# Mutating a nanobody against Enhancer of rudimentary homolog

The target is Enhancer of rudimentary homolog: MSHTILLVQPTKRPEGRTYTDYESVNGCMEGVCKLYEEHWKRMNPNSPSITYNISQLCDFIDDVADLSCFVYQADTQTYQPYNKDWIKEKIDMLLC

The starting binder is a nanobody: QVQLQESGGGLVQAGGSLRLSCAASGRISSNSYMGWFRQAPGTEREFVAAITVGGGWPYYADSVKGRFTISIDKAKNTVYLQMNSLKPEDTAVYYCAAIEDTGYKAEVIYWGQGTQVTVSS

Here is the predicted structure of the unmutated complex.
């Protein structure tokens, strides 16, 4: 498991930008899912439960203004950056 | 290929300020990031700040938020880090980084050679 940094700008508005540090890639991917779940709750405030599929989550990720993650590489003591397509693939693998 | 050259490091007393510069050679796409990491002896390299090249959207690690400001001059292909209210724990080698989107899931990162910042008490 690798220390993972997530950079997020949910919309084009600058005040929503976040830096978050996770202990693992899986933790980071769960964090991305929680971002969507919070978005879903705002759009569905009267629903007693959260239901969505991977396609809805992937559409959300595609619509985020900026999303990138950096995974720590212990062998080189540096970070490897990954884009939205990688993040979508990892989440799909996590949910399957 | 992108080559990065840092400058502006040095010795400064606690509470002081320094401005780091990083000039990039080669093409930098608007979908790229430029930024700064730092490494003190015996520690892991850590994120400091980054900015998107196209949008100018800055990100900061919690430890520097409010004290450091990242900016970019696209015409000069140069990113700056204004460091204010410096503390002894900010002492490190500061590395410029550029992240290039290659169209693949794993992006490419380029590193500068580093510039030393020493903050004395």
């Amino acid at each position: 498991m690798s220390h993972t940094i997530l950079l997020v700008q949910p919309t084009k508005r600058p005040e929503g930008r976040t830096y978050t540090d996770y202990e693992s890639v899986n933790g980071c991917m769960e964090g991305v899912c929680k971002l969507y779940e919070e978005h879903w709750k705002r759009m569905n405030p009267n629903s007693p439960s959260i239901t969505y599929n991977i396609s809805q989550l992937c559409d959300f990720i595609d619509d985020v203004a900026d999303l990138s993650c950096f995974v720590y590489q212990a062998d080189t003591q540096t970070y490897q950056p990954y884009n939205k397509d990688w993040i979508k693939e990892k989440i799909d693998m996590l949910l399957c | 290929q992108v080559q990065l050259q840092e400058s502006g490091g040095g010795l400064v007393q606690a509470g002081g300020s320094l401005r780091l510069s990083c000039a990039a050679s080669g093409r930098i796409s608007s979908n790229s990031y430029m930024g700064w990491f730092r490494q003190a002896p015996g520690t892991e390299r850590e994120f400091v700040a980054a900015i998107t090249v196209g949008g100018g959207w800055p990100y900061y690690a919690d430890s520097v938020k409010g004290r450091f400001t990242i900016s970019i001059d696209k015409a000069k292909n140069t990113v700056y880090l204004q460091m204010n209210s410096l503390k002894p724990e900010d002492t490190a080698v500061y590395y410029c980084a550029a992240i290039e989107d290659t169209g693949y899931k794993a992006e490419v990162i380029y590193w500068g050679q580093g510039t030393q910042v020493t903050v004395s008490s």

Residues are numbered sequentially along each chain, not by an antibody scheme. The site lies mostly on the target's strands, where Leu7, Phe70, Pro81 and Tyr82 offer nonpolar surface alongside polar Asp66 and Ser68. It continues through loop residue Asn83 to a helix bearing Asp85, Trp86 and Glu89. All three of the nanobody's CDR loops and part of its framework meet this surface.

Every structure and outcome here is computed, and none is measured in an experiment. Each round is compared with the parent, meaning the best design so far.

## Round 1: Y59F

What does Y59F do to affinity for the target?

It reduces predicted affinity and is dropped. The binder's Tyr59, in CDR2, rests against target Leu7, Val8 and Arg17 and hydrogen-bonds to Asp66. Phenylalanine keeps that packing and adds target Thr18, but has no hydroxyl for Asp66. The missing bond is the likely cost.

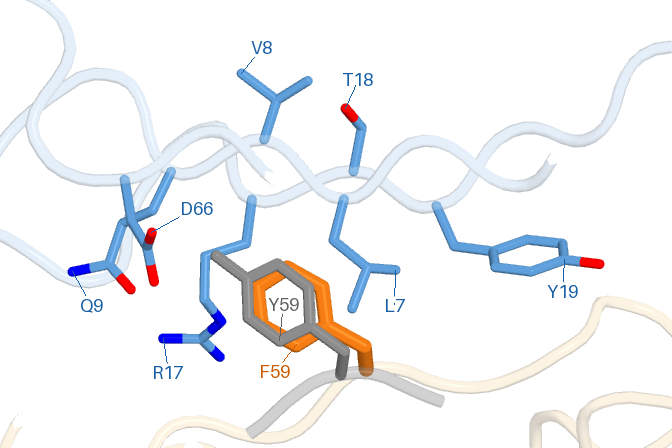
Y59F near target Leu7, Arg17 and Asp66, with the old side chain gray, the new one orange and target residues blue. Each close-up shows one of several predicted models, with close polar atoms joined by dashes; the text counts only contacts that most of the models share.

## Round 2: Y59R

What verdict would you give Y59R?

Very unfavourable; predicted binding falls sharply, and the parent stays. A flexible, charged chain probably replaces the ring poorly against target Leu7 and Val8. The variant cannot be placed reliably, so its contacts are unknown.

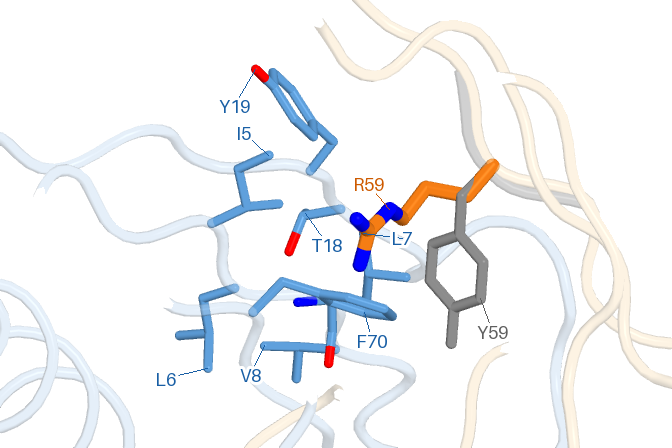
Y59R laid onto the parent's pose, near target Leu7, Val8 and Tyr19.

## Round 3: Y59F, A106P, E107M

Would Y59F, A106P and E107M make the binder better?

Probably not; predicted binding looks about unchanged, and the set is not kept. Phe59 again lacks the bond to target Asp66. In CDR3, Pro106 adds packing against target Gln80, and Met107 against Tyr82. Since Y59F alone hurts, the CDR3 pair appears to compensate.

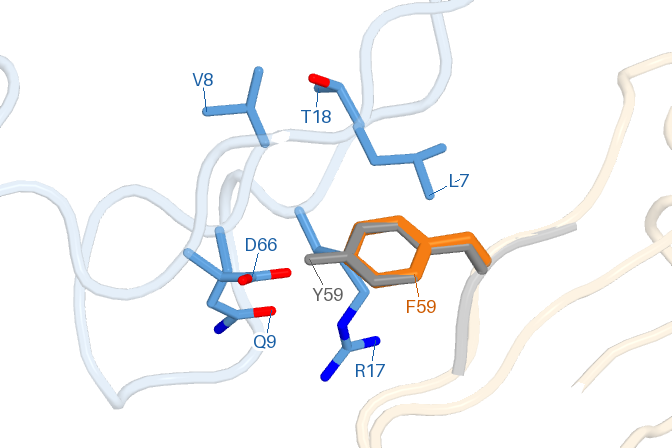
Y59F beside target Leu7, Val8, Arg17 and Asp66.

## Round 4: T52S, P58R, Y104M

What do T52S, P58R and Y104M do to affinity?

They greatly reduce it in the prediction and are discarded. In the parent, CDR2's Thr52 only grazes target Asp66, while Pro58 and CDR3's Tyr104 make backbone hydrogen bonds to target Arg17 and Asn83, respectively. No dependable pose emerges, and the blame cannot be assigned to one mutation.

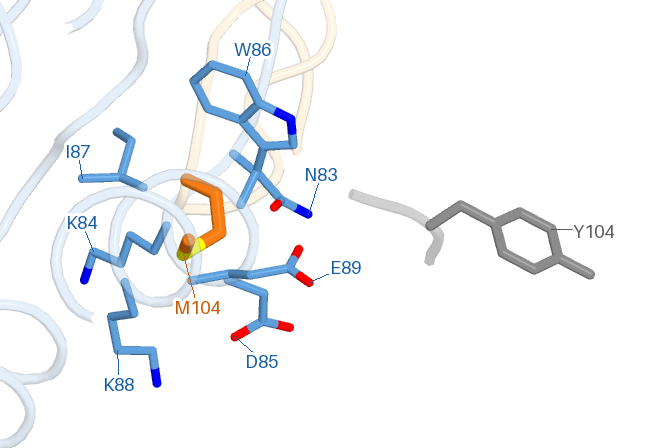
Y104M laid onto the parent's pose, near target Asn83, Asp85 and Trp86.

## Round 5: Y33T

What is the verdict on Y33T?

Strongly unfavourable; modelled binding goes far down, so tyrosine stays. This CDR1 residue lies against target Leu7 and Ser68 and hydrogen-bonds to Asp66. Threonine also has a hydroxyl but may be too short to do the same work, though there is no trustworthy pose to confirm it.

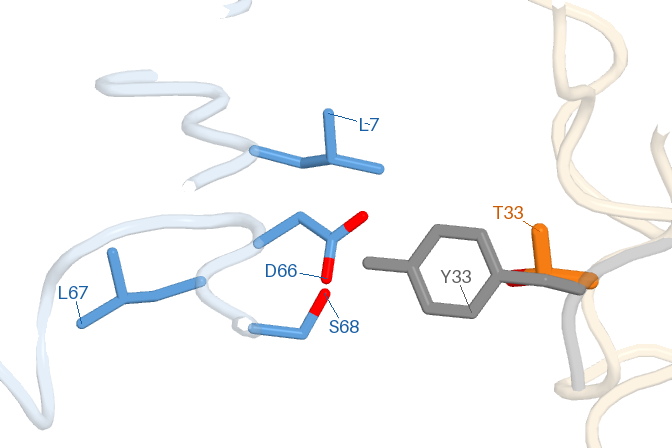
Y33T with target Leu7, Asp66 and Ser68.

## Round 6: Y59F, I99V, K105D

Would Y59F, I99V and K105D improve the binder?

Probably not; the prediction looks far worse, and none is kept. In the parent's CDR3, Ile99 touches target Phe70 and Pro81, while Lys105 lies along the target helix and forms a salt bridge with Glu89. Aspartate there could be repelled by target Asp85 and Glu89. The pose is uncertain, however, and Y59F carries its own penalty.

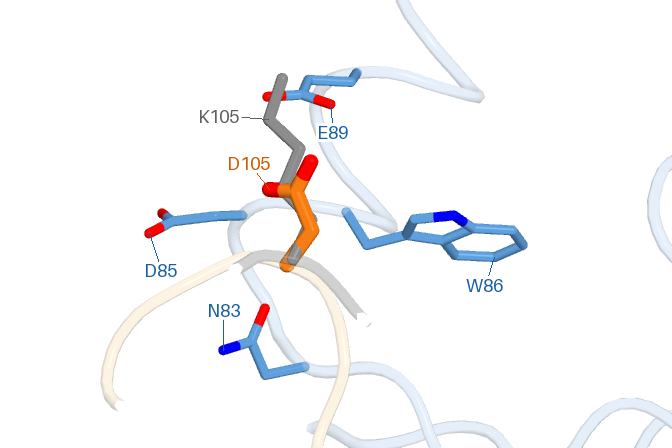
K105D with target Asp85, Trp86 and Glu89.

## Round 7: Y33L, P58N, K105F

How do Y33L, P58N and K105F affect affinity?

They cut predicted affinity steeply, and the parent stands. Leu33 lacks the hydroxyl that bonds to target Asp66, Asn58 removes proline's restraint on CDR2, and Phe105 cannot form a salt bridge with target Glu89. Any of these could matter, and the modelled complex is too uncertain to say which.

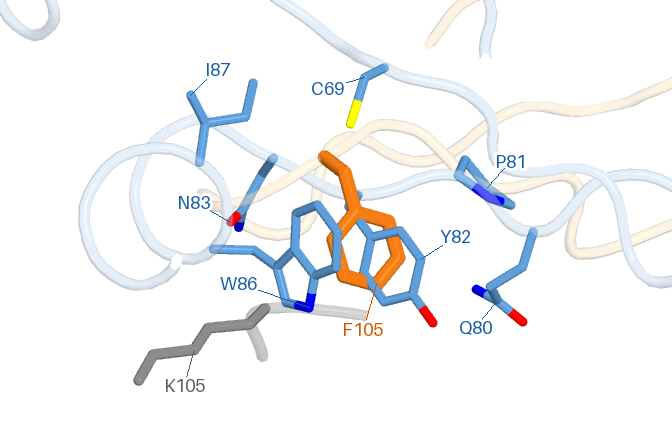
K105F laid onto the parent's pose, near target Tyr82, Asn83 and Trp86.

## Round 8: Y33F, Y59E, I109Q

How would you judge Y33F, Y59E and I109Q?

Very unfavourable; computed binding drops heavily, and the set is rejected. The binder loses the tyrosine hydroxyls that bond to target Asp66, and Glu59 may bring a like charge near that acid. CDR3's Ile109, which touches target Pro81, also becomes polar. Without a reliable pose, these remain possible causes.

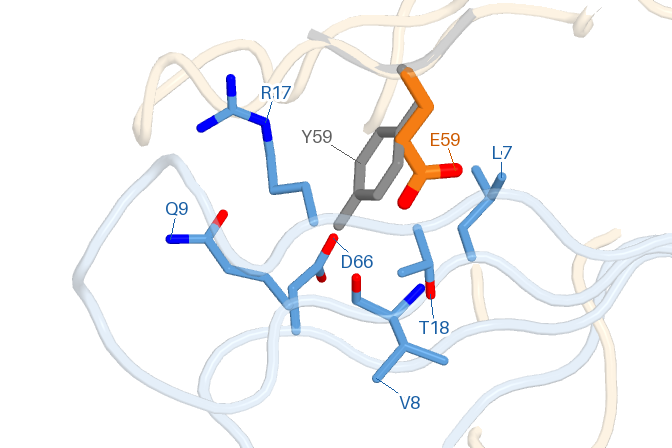
Y59E laid onto the parent's pose, near target Leu7, Arg17 and Asp66.

## Round 9: K105L

Would K105L make the binder better?

Probably not; predicted binding looks worse, so lysine stays. Leucine preserves the backbone bond to target Asn83 and the packing against Asp85, Trp86 and Glu89, but loses the salt bridge. This suggests that Glu89 favors a polar partner over packing alone.

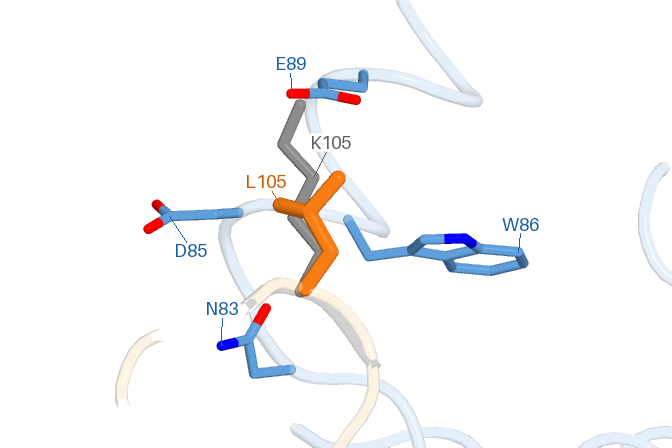
K105L against target Asn83, Asp85, Trp86 and Glu89.

## Round 10: Y33I, I99V, I109V

What do Y33I, I99V and I109V do to affinity?

They leave predicted affinity about where it is and are not adopted. The valines maintain the isoleucines' contacts, Val99 with target Phe70 and Pro81 and Val109 with Pro81. Ile33 only brushes target Asp66 and Ser68, while the binder's Phe47 picks up Leu7. Tyr33 is thus replaceable in this combination, though the contacts do not clearly explain the contrast with Y33T.

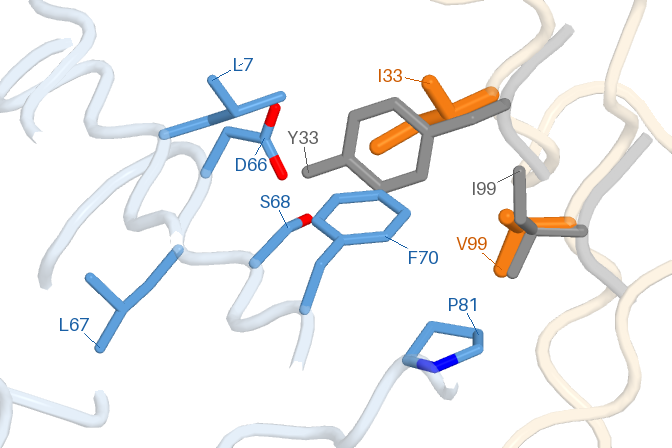
Y33I and I99V with target Leu7, Asp66, Ser68, Phe70 and Pro81.

## Round 11: I28L, P58T, A106P

What verdict would you give I28L, P58T and A106P?

Strongly unfavourable; expected binding goes far down, and the parent is retained. Its Ile28, in CDR1, has no lasting contact with the target, while Pro58 bonds through the backbone to target Arg17 and Ala106 touches target Tyr82. The variant finds no convincing placement, and these contacts do not explain so large a loss.

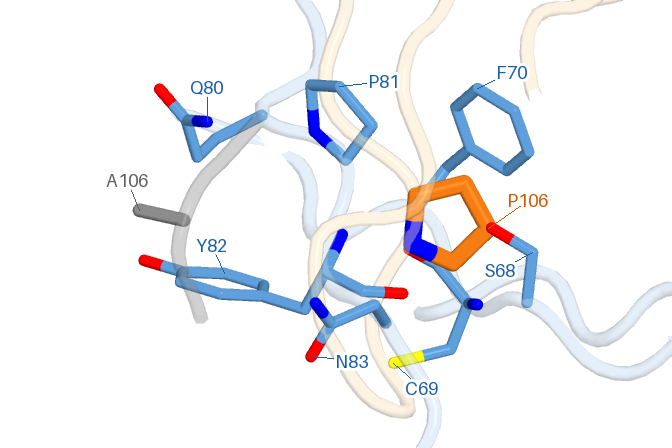
A106P laid onto the parent's pose, near target Gln80, Pro81 and Tyr82.

## Round 12: P58T, A106P, E107M

Would P58T, A106P and E107M improve the binder?

Probably, yes; predicted binding rises, and this becomes the parent. Pro106 reaches target Gln80 as well as Tyr82. Met107 gives up a hydrogen bond to target Gln80 but keeps the backbone pairing with Pro81 and adds packing against Tyr82. Elsewhere, binder Phe37 meets target Phe70, and binder Asp101 bonds to target Asn83. In exchange, CDR2 lets go of target Arg17, and binder Lys105 loses its backbone bond to Asn83.

Better nonpolar coverage around Tyr82 is a plausible reason, consistent with round 3. Round 11 differs only in having I28L instead of E107M, so Met107 may help, Leu28 may harm, or both.

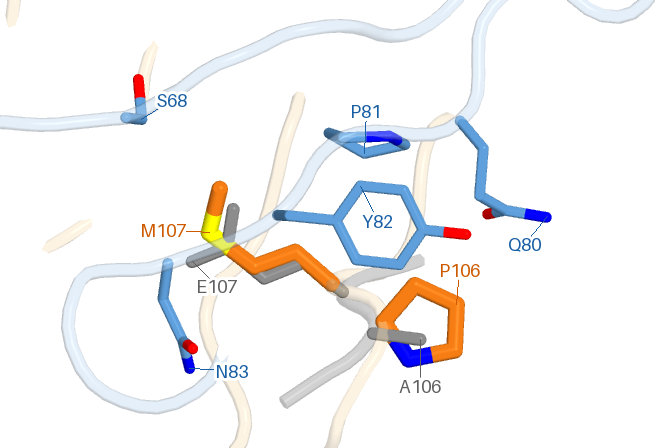
E107M and A106P along target Gln80, Pro81, Tyr82 and Asn83.

## Round 13: Y59F, Y104K, V108I

What happens to affinity with Y59F, Y104K and V108I?

It is predicted to fall, and the set is dropped. Phe59 loses the bond to target Asp66 and the contact with Thr18. In CDR3, Lys104 makes a backbone bond to target Asn83, which tyrosine only skims, and position 108 loses its faint touch on target Pro81. Y59F is the likeliest cause given round 1, but is not isolated here.

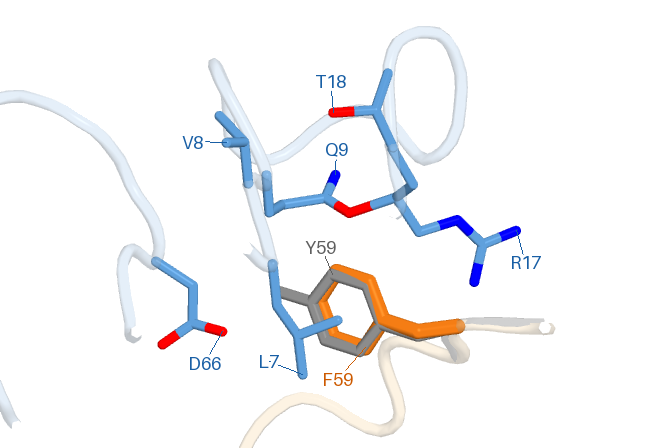
Y59F with target Leu7, Val8, Thr18 and Asp66.

## Round 14: K105Y

What is the verdict on K105Y?

Favourable; predicted binding goes up, and the mutation is carried forward. Tyrosine stays against target Asp85 and Trp86 and replaces the salt bridge to Glu89 with a hydrogen bond. Binder Asp101 also gains packing against target Asn83. Set beside K105L, this suggests that Glu89 needs a donor but not necessarily a charge, and that a ring suits the neighboring Trp86.

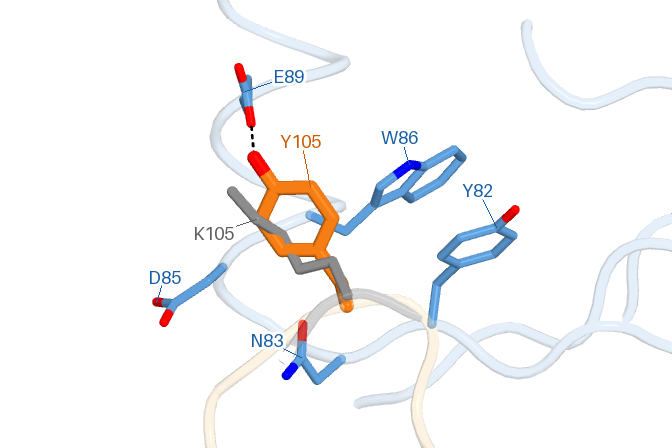
K105Y against target Asp85, Trp86 and Glu89.

## Round 15: D101H, Y104S, P106F

Would D101H, Y104S and P106F make the binder better?

Probably not; modelled binding looks far worse, and the parent stays. Within CDR3, His101 loses aspartate's hydrogen bond and close fit to target Asn83. Phe106 keeps target Tyr82 but loses Gln80, along with proline's rigidity. Ser104 retains the backbone bond to Asn83, so the other two mutations are the stronger suspects, though neither is tested alone.

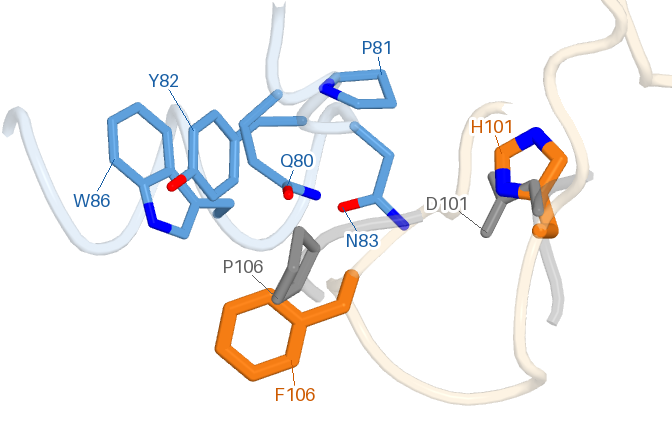
P106F and D101H near target Gln80, Tyr82 and Asn83.

## Round 16: M107N

What does M107N do to affinity?

It reduces predicted affinity sharply, so methionine stays. Asparagine keeps the backbone bond and packing with target Pro81 but no longer lies against Tyr82 or Asn83. Binder Tyr104 also loses its bond to Asn83, and Tyr59 its contact with target Thr18. A short, polar side chain seems unable to cover this stretch.

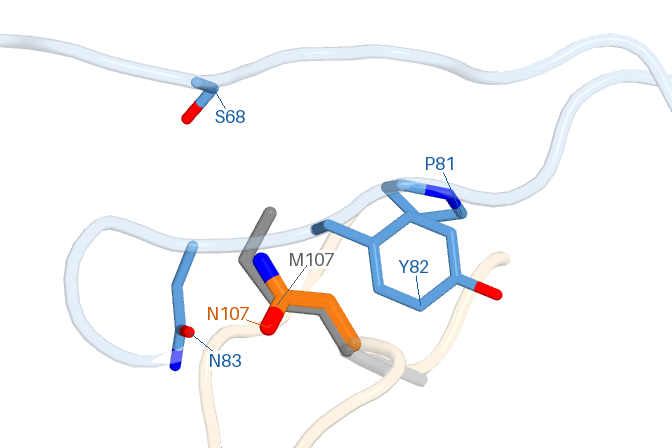
M107N with target Pro81, Tyr82 and Asn83.

## The resulting design

The best design comes from round 14 and carries P58T, K105Y, A106P and E107M. It is predicted to bind far better than the start, with moderate confidence in the modelled interface.

Its sequence is: QVQLQESGGGLVQAGGSLRLSCAASGRISSNSYMGWFRQAPGTEREFVAAITVGGGWTYYADSVKGRFTISIDKAKNTVYLQMNSLKPEDTAVYYCAAIEDTGYYPMVIYWGQGTQVTVSS

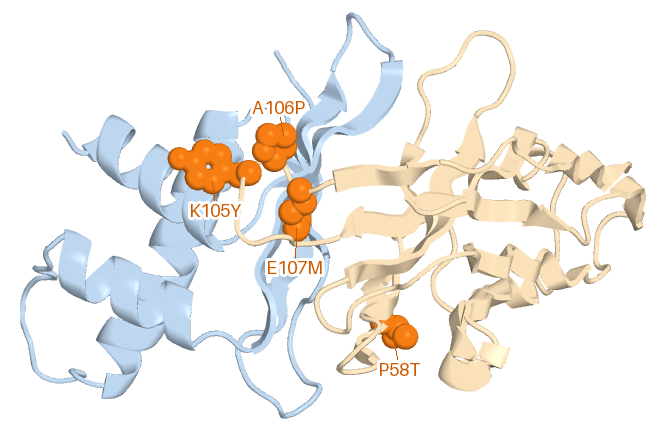
The final complex, with the target pale blue, the binder pale orange and the side chains that differ from the start as orange spheres.

## What does this target want from a binder?

The predictions favor a CDR3 that follows the target from Gln80 to Glu89. On the binder, that means proline at 106, a long nonpolar side chain at 107 whose backbone pairs with target Pro81, and aspartate at 101 bonding to target Asn83. Position 105 does best when it both packs against the helix and donates a hydrogen bond to target Glu89: tyrosine leads lysine, which leads leucine.

Around target Leu7 and Asp66, the predictions favor binder Tyr59 with both its ring and its hydroxyl. Tyr33 is also worth keeping, although isoleucine is tolerated in one combination, together with valines at 99 and 109. Framework Phe37 and Phe47 add aromatic packing around target Phe70, but no round tests them.

The clearest things to avoid, because each lowers predicted binding alone, are phenylalanine or arginine at binder position 59, threonine at 33, leucine at 105 and asparagine at 107.